# Editing a nanobody against 2-isopropylmalate synthase

The surface covered by this nanobody consisted of a partly hydrophobic helix face and neighbouring loops with exposed backbone. It belonged to the pyruvate carboxyltransferase domain of 2-isopropylmalate synthase from Xylella fastidiosa. All structures and outcomes were computed, and none was confirmed by experiment.

Target: IRIFDTTLRDGEQSPGCSMPAQQKLVMARALDALGVDIIETGFPASSQSDYEAMTLIARELRRPTLAVLSRCLQADIETSARALESATKPRLHVFLSTSPLHREHKLRMSKEQVLESVHKHVSLSRTLIDDVEFSAEDATRTEEDFLIEVTRVAIAAGATTINLPDTVGFSTPEEIRNMFTRVIANVEGANKVIFSAHCHDDLGLAVANSLAAIEGGARQIECTINGIGERAGNCALEELTMVLKVRNAFYNIDTSIHTSRIV

Starting nanobody, numbered sequentially: QVQLVESGGALVQPGGSLRLSCAASGFTVYNYMISWYRQAPGKEREWVAAIIAAFDITSYEDSVKGRFTISRDDARNTVYLQMNSLKPEDTAVYYCARLVREGGRFINYWGQGTQVTVSS

Co-folded model of the target and the binder:
């Protein structure tokens, strides 16, 4: 299983409180030393500081995959690809909201317009970077048939990882497992990509929901580290990896995390 | 309550040395990224150095590499900044900061600062 750490991106602060690029580099070195597979460094199209941090990190860290987040907008994707220029293992992570609430009120897009945007922007991303992750933002509130269709389009457009997040954090483990099981079962080409989960901890279920996603077929988990600070707002990397280690007989899944470095 | 108290700031001549201390209470420095920042008059606060003790990681801003050393004393729950070969451009208020994650965001908690003045 792949551990995708979003600490550097999810930790974005209010204006005037941004983490300097050098601090992001220090944190990235700690995550690399821990054995994290993918480090998401920021959102370079929205922040010059994130762009600078990515550049610094890419020049120093060679082992992990380095990812940046991008909206489904051509200019954002191109900026993100430039930020990844020096990375040994770059990943472009594009997202678009798929739920009816977000389609109507956030995007003001029809289902057909969402599908067209996904196809266009995943295809564009693939021309720039070989490793492309697509996130169906607010996946757990998206109609199942539409989520399946979006996933199929993203895979056909060249996505190599499909992330199905629980953006609101209200899902139960059974709901999450069923979502992954059903999407994977109903999407042609599902066996050619890695499915990823990103679970918010609003009800204290992020670790349990992430484990349920693994049971449903996810092989990448997006999480953050608690060991440098207070409790995370999404799946805690330390807790997830310790459960997989302690309950290995049940899950039969390993990670690259050096758990001896987790206090 | 969580506190960071800086001390050791002084007036020194160019080429001199100074050791700053950041005494922490209410938390264990081992478990956090502790940074030194500085702010010269009329300028923005800038990062100088950081330590993450749990991972044996230290890092320095380019202009201070080789001259400054960040370290810790776990028994005293204190982080130090040893400053050698001081230059007039090192003149600033030096702040100790603890980086924490609250509500999914990174926030620095600052000490009160200690004044370092390097002048001939």

At the start, the binder's Met33, Ile52, Phe55 and Ile57 lay along the target helix, while its Ser35 and Tyr37 hydrogen-bonded to target Gln23. Its third binding loop, CDR3, reached toward target Thr7, Gly11 and Thr224.

## Phe55Leu and Thr58Arg

After Phe55Leu and Thr58Arg, the predicted affinity for the target was lower. In CDR2, Phe55 had rested against target Ala30, Leu34 and Arg261, while Thr58 had only grazed target Arg29. The variant could not be placed reliably. Leucine may have covered too little of the helix, or the new arginine may have been repelled by the target's. The starting design remained the baseline.

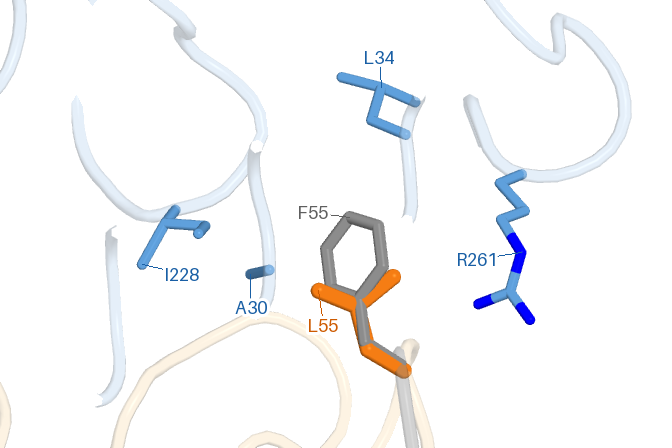
Phe55Leu, laid onto the earlier pose, with the old side chain gray, the new one orange, and target Ala30, Leu34 and Arg261 blue. Throughout, dashed lines are the polar contacts of just the one model drawn; the text follows the consensus of the predictions, so the two can differ.

## Ala50Leu and Phe106Tyr

Following Ala50Leu and Phe106Tyr, the modelled complex was less stable. Binder Ala50 had brushed target Val26, and binder Phe106 had nestled against target Thr7, Gly11 and Met19. No dependable pose emerged. Both edits added bulk, so crowding was plausible, as was a cost for burying tyrosine's hydroxyl. Neither was kept.

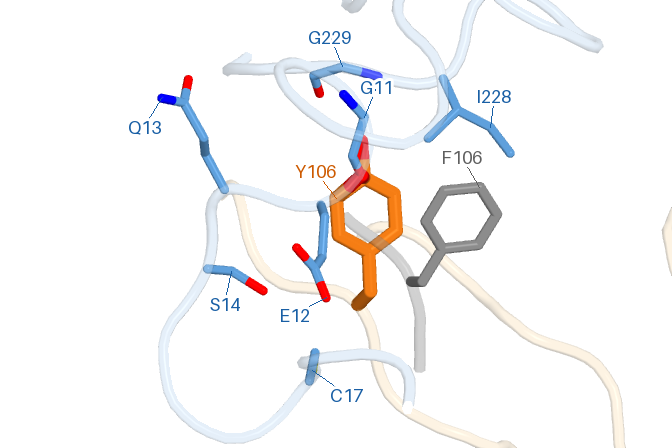
Phe106Tyr near target Gly11, Glu12, Ser14 and Cys17.

## Arg101Phe and Asn108Gln

Arg101Phe with Asn108Gln was a probable improvement in predicted binding. In CDR3, Arg101 had hydrogen-bonded to target Thr224 and the backbone of Glu230; phenylalanine instead packed against target Thr7, Gly11 and Thr224. Binder Asn108 had scarcely reached target Gln23, but the longer glutamine hydrogen-bonded to it. Either the ring's packing or the amide's reach could have outweighed the lost contacts, which included binder Tyr32 against target Gly229. Both edits entered the baseline.

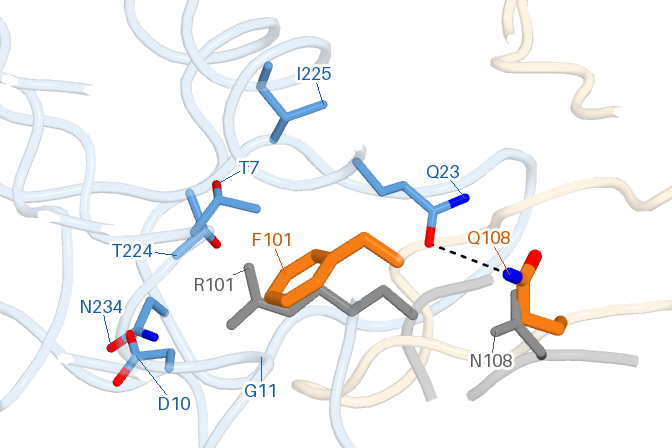
Arg101Phe and Asn108Gln with target Thr7, Gly11, Gln23 and Thr224.

## Arg105Ile and Ile107Thr

The interaction made by the Arg105Ile and Ile107Thr variant was predicted to keep roughly the strength of the baseline. Both original CDR3 residues had made little contact. Now Ile105 leaned on target Glu12 and Ser14, Thr107 hydrogen-bonded to that serine, and binder Gly104 and Phe106 formed backbone hydrogen bonds with target Glu12. The contacts did not explain why these additions brought no gain. The baseline stayed unchanged.

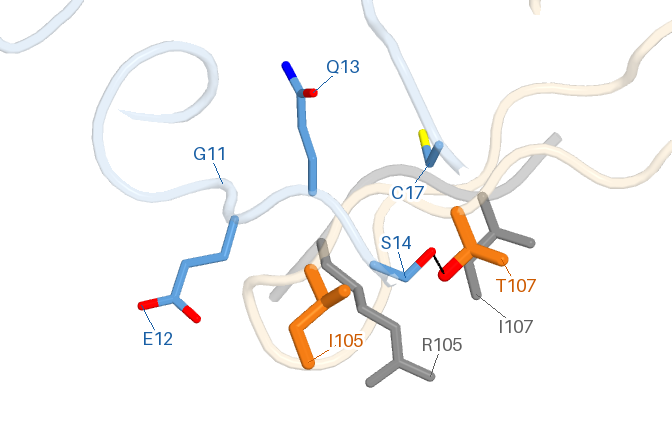
Arg105Ile and Ile107Thr beside target Glu12, Gln13 and Ser14.

## Phe101Trp and Phe106Ile

Following Phe101Trp and Phe106Ile, the nanobody was predicted to bind much more weakly. Its two phenylalanines had shared the patch around target Thr7 and Gly11. The new pose was uncertain, but enlarging one ring and replacing the other with a branched side chain may have spoiled their joint fit. Both edits were dropped.

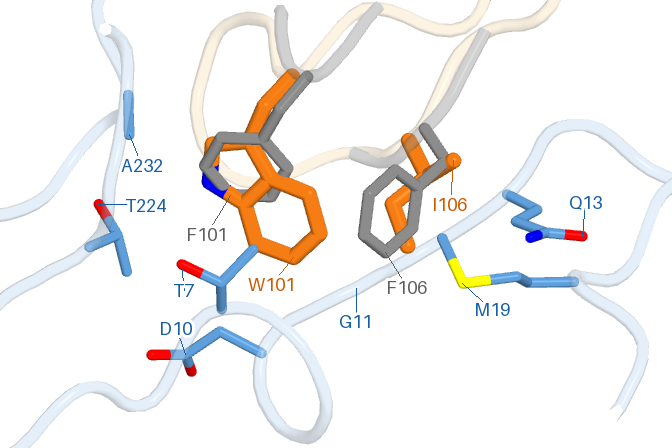
Phe101Trp and Phe106Ile with target Thr7, Gly11, Met19 and Thr224.

## Phe55Val and Gln108Asn

With Phe55Val and Gln108Asn engineered in, the target was expected to find the nanobody a far looser partner. Binder Phe55 had covered target Ala30, Ala33, Leu34 and Arg261, and binder Gln108 had bonded to target Gln23. No trustworthy placement resulted, though both shorter side chains may have fallen short of these partners. The baseline was retained.

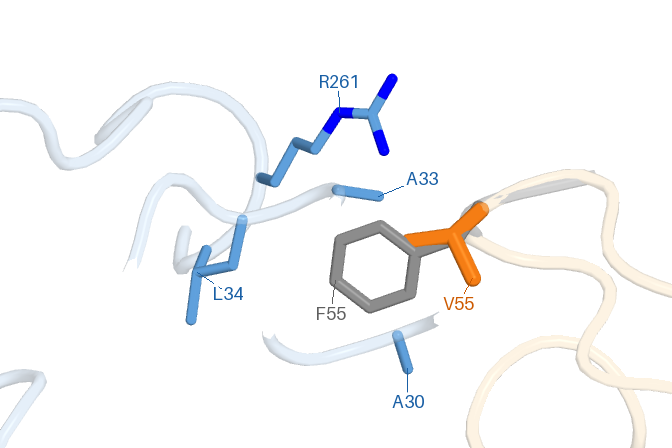
Phe55Val facing target Ala30, Ala33, Leu34 and Arg261.

## Ile52Phe and Ile107Thr

After Ile52Phe and Ile107Thr, the computed affinity was much higher. In CDR2, Ile52 had touched only target Val26, whereas phenylalanine spanned Val26 and Ala30. Binder Ile57 also gained contact with that valine. Thr107 again supplied a hydrogen bond to target Ser14, which isoleucine's side chain could not make, and binder Gly104 paired with the backbone of target Glu12.

Because Ile107Thr had brought no net gain alongside Arg105Ile, the broad ring over the target's small alanine seemed the likelier cause, although neither edit was tested alone. Both joined the baseline.

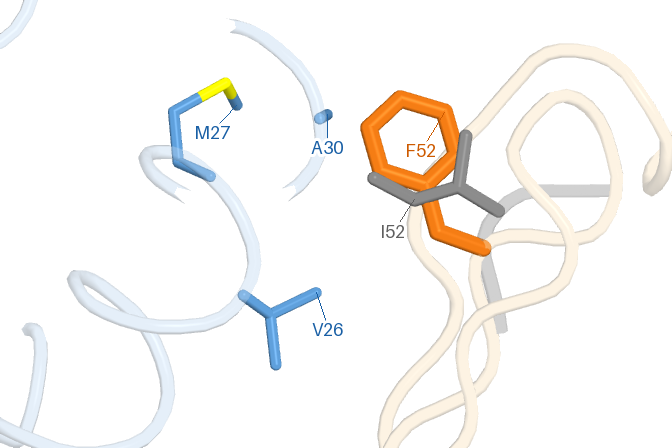
Ile52Phe against target Val26, Met27 and Ala30.

## Ser35Asn and Ile57Val

The modelled interaction of the Ser35Asn and Ile57Val variant lost a great deal of strength against the baseline. In CDR1, Asn35 preserved the hydrogen bond to target Gln23 and added packing. Binder Val57, one carbon smaller than isoleucine, held target Val26 and Arg29 but lost Ala30. Farther away, binder Gly104 and Phe106 lost their backbone pairing with the target loop at Glu12 and Ser14, suggesting that a change at the helix could shift the whole nanobody. Neither edit was retained.

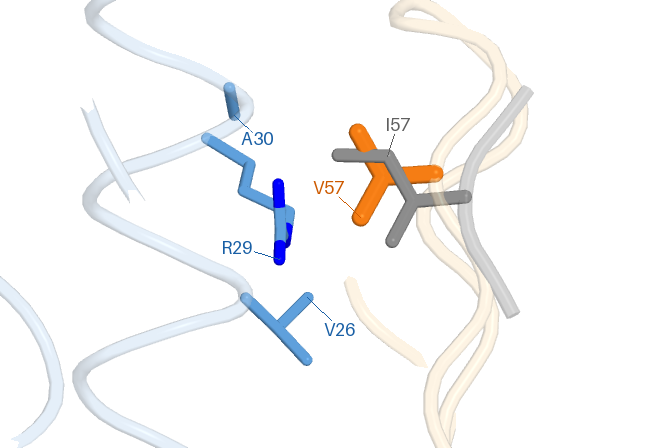
Ile57Val beside target Val26, Arg29 and Ala30.

## Tyr30Arg and Phe52Ile

Tyr30Arg with Phe52Ile was a probable large impairment of predicted binding. Binder position 30 made no lasting contact with either side chain. Returning position 52 to isoleucine kept target Val26 but gave up Ala30, and CDR3 again lost its backbone pairing. This strengthened the case for Phe52, though an indirect effect of the arginine remained possible. The baseline stood.

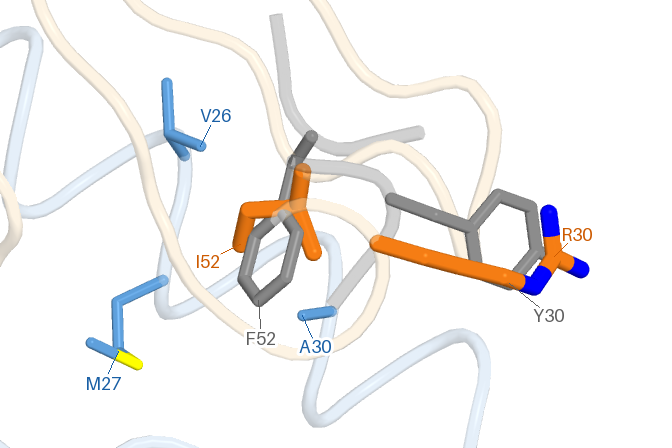
Phe52Ile and Tyr30Arg, shown with target Val26, Met27 and Ala30.

## Phe101Glu and Thr107Gln

Following Phe101Glu and Thr107Gln, the computed complex was far less stable. Binder Phe101 had lain against target Thr7 and Gly11, and binder Thr107 had bonded to target Ser14. The new contacts could not be assigned. Burying a carboxylate in place of a ring may have been costly, and glutamine may have been too long for threonine's hydrogen bond. Both were discarded.

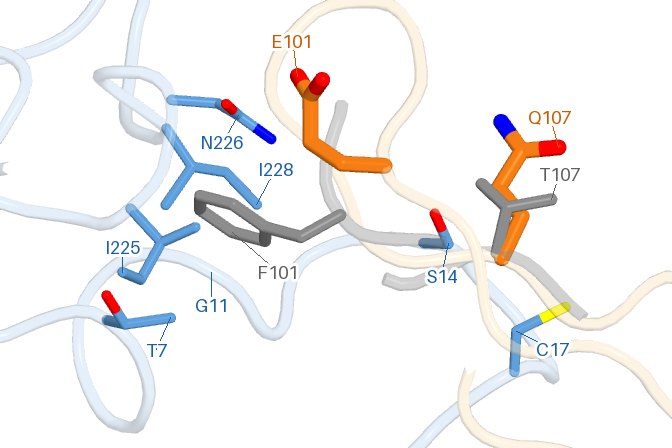
Phe101Glu and Thr107Gln near target Thr7, Gly11, Ser14 and Cys17.

## Glu102Ala and Gln108Trp

Following Glu102Ala and Gln108Trp, the nanobody was expected to bind far more weakly. Binder Glu102 had skimmed target Ile228, and alanine settled against target Glu230. Binder Trp108 touched target Gln23 but lost glutamine's hydrogen bond there and its contact with target Cys17. CDR3 traded its backbone pairing with target Glu12 and Ser14 for a bond to target Arg231, so the loop had apparently moved. Neither edit was carried forward.

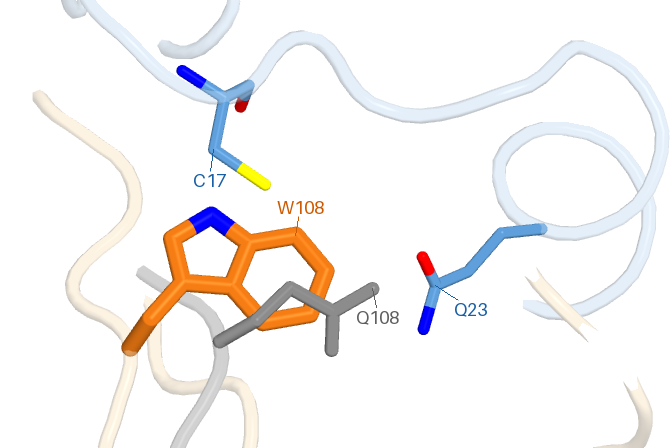
Gln108Trp with target Cys17 and Gln23.

## Leu99Ile and Gly104Val

With Leu99Ile and Gly104Val built in, the nanobody was predicted to be a much looser partner. Binder Leu99 had contacted target Met19 and Gln23, and binder Gly104 had bonded to the backbone of target Glu12. The pose was unresolved. Both replacements branch close to the backbone and may have distorted CDR3, particularly where glycine had allowed unusual angles. The baseline was unchanged.

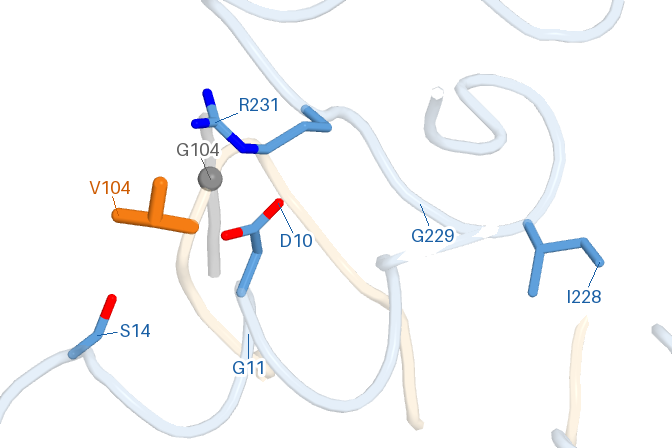
Gly104Val near target Asp10, Gly11, Ser14 and Arg231.

## Ala50Met and Arg105Met

After Ala50Met and Arg105Met, the predicted affinity was much lower. Binder Ala50 had sat lightly against target Val26, and binder Arg105 had lain on target Glu12. As with the earlier leucine at position 50, no reliable pose appeared, hinting at limited room there. Losing a positive charge beside the glutamate could also have mattered. Both edits were set aside.

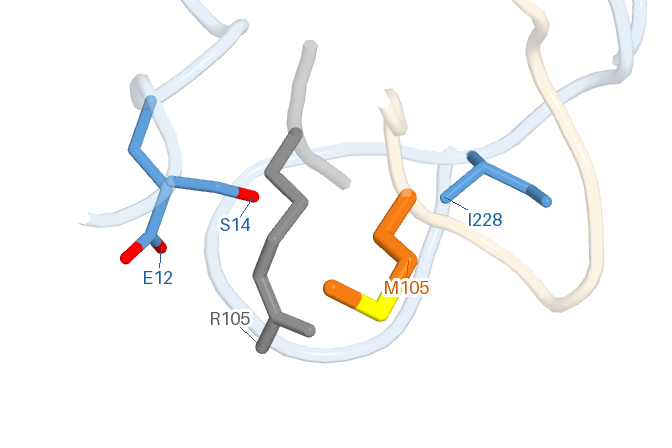
Arg105Met, laid onto the earlier pose, with target Glu12, Ser14 and Ile228.

## Glu102Ile and Arg105Leu

The computed interaction of the Glu102Ile and Arg105Leu variant lost strength against the baseline. Binder position 102 stayed peripheral, grazing target Glu230 instead of Ile228. Binder Leu105 left target Glu12 and only brushed Gln13 and Ser14. A long, positive side chain may have suited this acidic edge better, though the edits were not separated. Neither was kept.

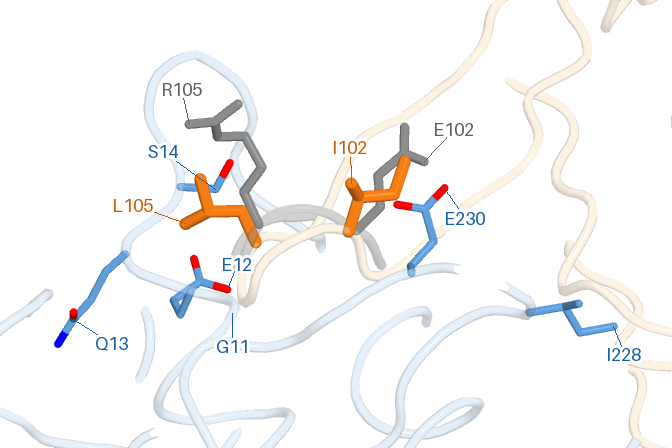
Arg105Leu and Glu102Ile with target Glu12, Ser14, Ile228 and Glu230.

## Arg105Tyr and Phe106Thr

Arg105Tyr with Phe106Thr was a probable severe impairment of modelled binding. Binder Tyr105 exchanged target Glu12 for faint contacts with Gly11 and Ile228. Binder Thr106 retained target Met19 but lost Thr7 and Gly11, and the backbone pairing with the target loop disappeared. The ring at 106 may have helped hold CDR3 in position. Both edits were rejected.

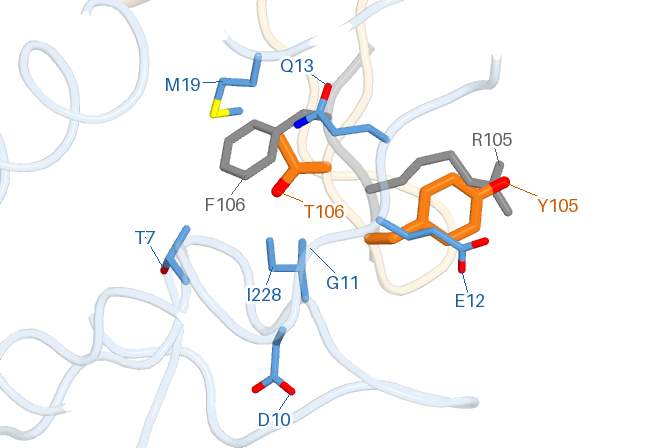
Phe106Thr and Arg105Tyr near target Thr7, Gly11, Glu12 and Met19.

## The resulting design and what the target favored

The best design carried Ile52Phe, Arg101Phe, Ile107Thr and Asn108Gln. It was predicted to bind far better than the starting nanobody, with moderate confidence in its interface.

Final nanobody: QVQLVESGGALVQPGGSLRLSCAASGFTVYNYMISWYRQAPGKEREWVAAIFAAFDITSYEDSVKGRFTISRDDARNTVYLQMNSLKPEDTAVYYCARLVFEGGRFTQYWGQGTQVTVSS

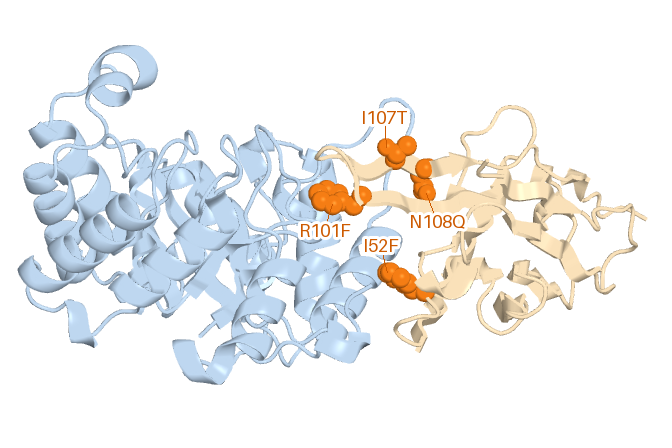
The final complex, with the target pale blue, the binder pale orange, and side chains that differ from the start as orange spheres.

The predictions favored broad hydrophobic cover of the target helix from Val26 to Leu34, supplied by aromatic rings at binder positions 52 and 55 together with Met33 and Ile57. Around target Gln23, they favored hydrogen-bonding side chains: the binder's Ser35, Tyr37 and Gln108. In CDR3, they favored Leu99 against target Met19 and phenylalanines at 101 and 106 over target Thr7 and Gly11. A flexible Gly104, a positive Arg105 and a small, polar Thr107 accompanied the binder's backbone pairing with target Glu12 and Ser14.

Because edits came in pairs, these individual preferences remained inferences. The predictions argued against shrinking the helix-facing side chains, adding bulk at binder positions 50 or 104, replacing either CDR3 phenylalanine, or pulling CDR3 away from the target's backbone.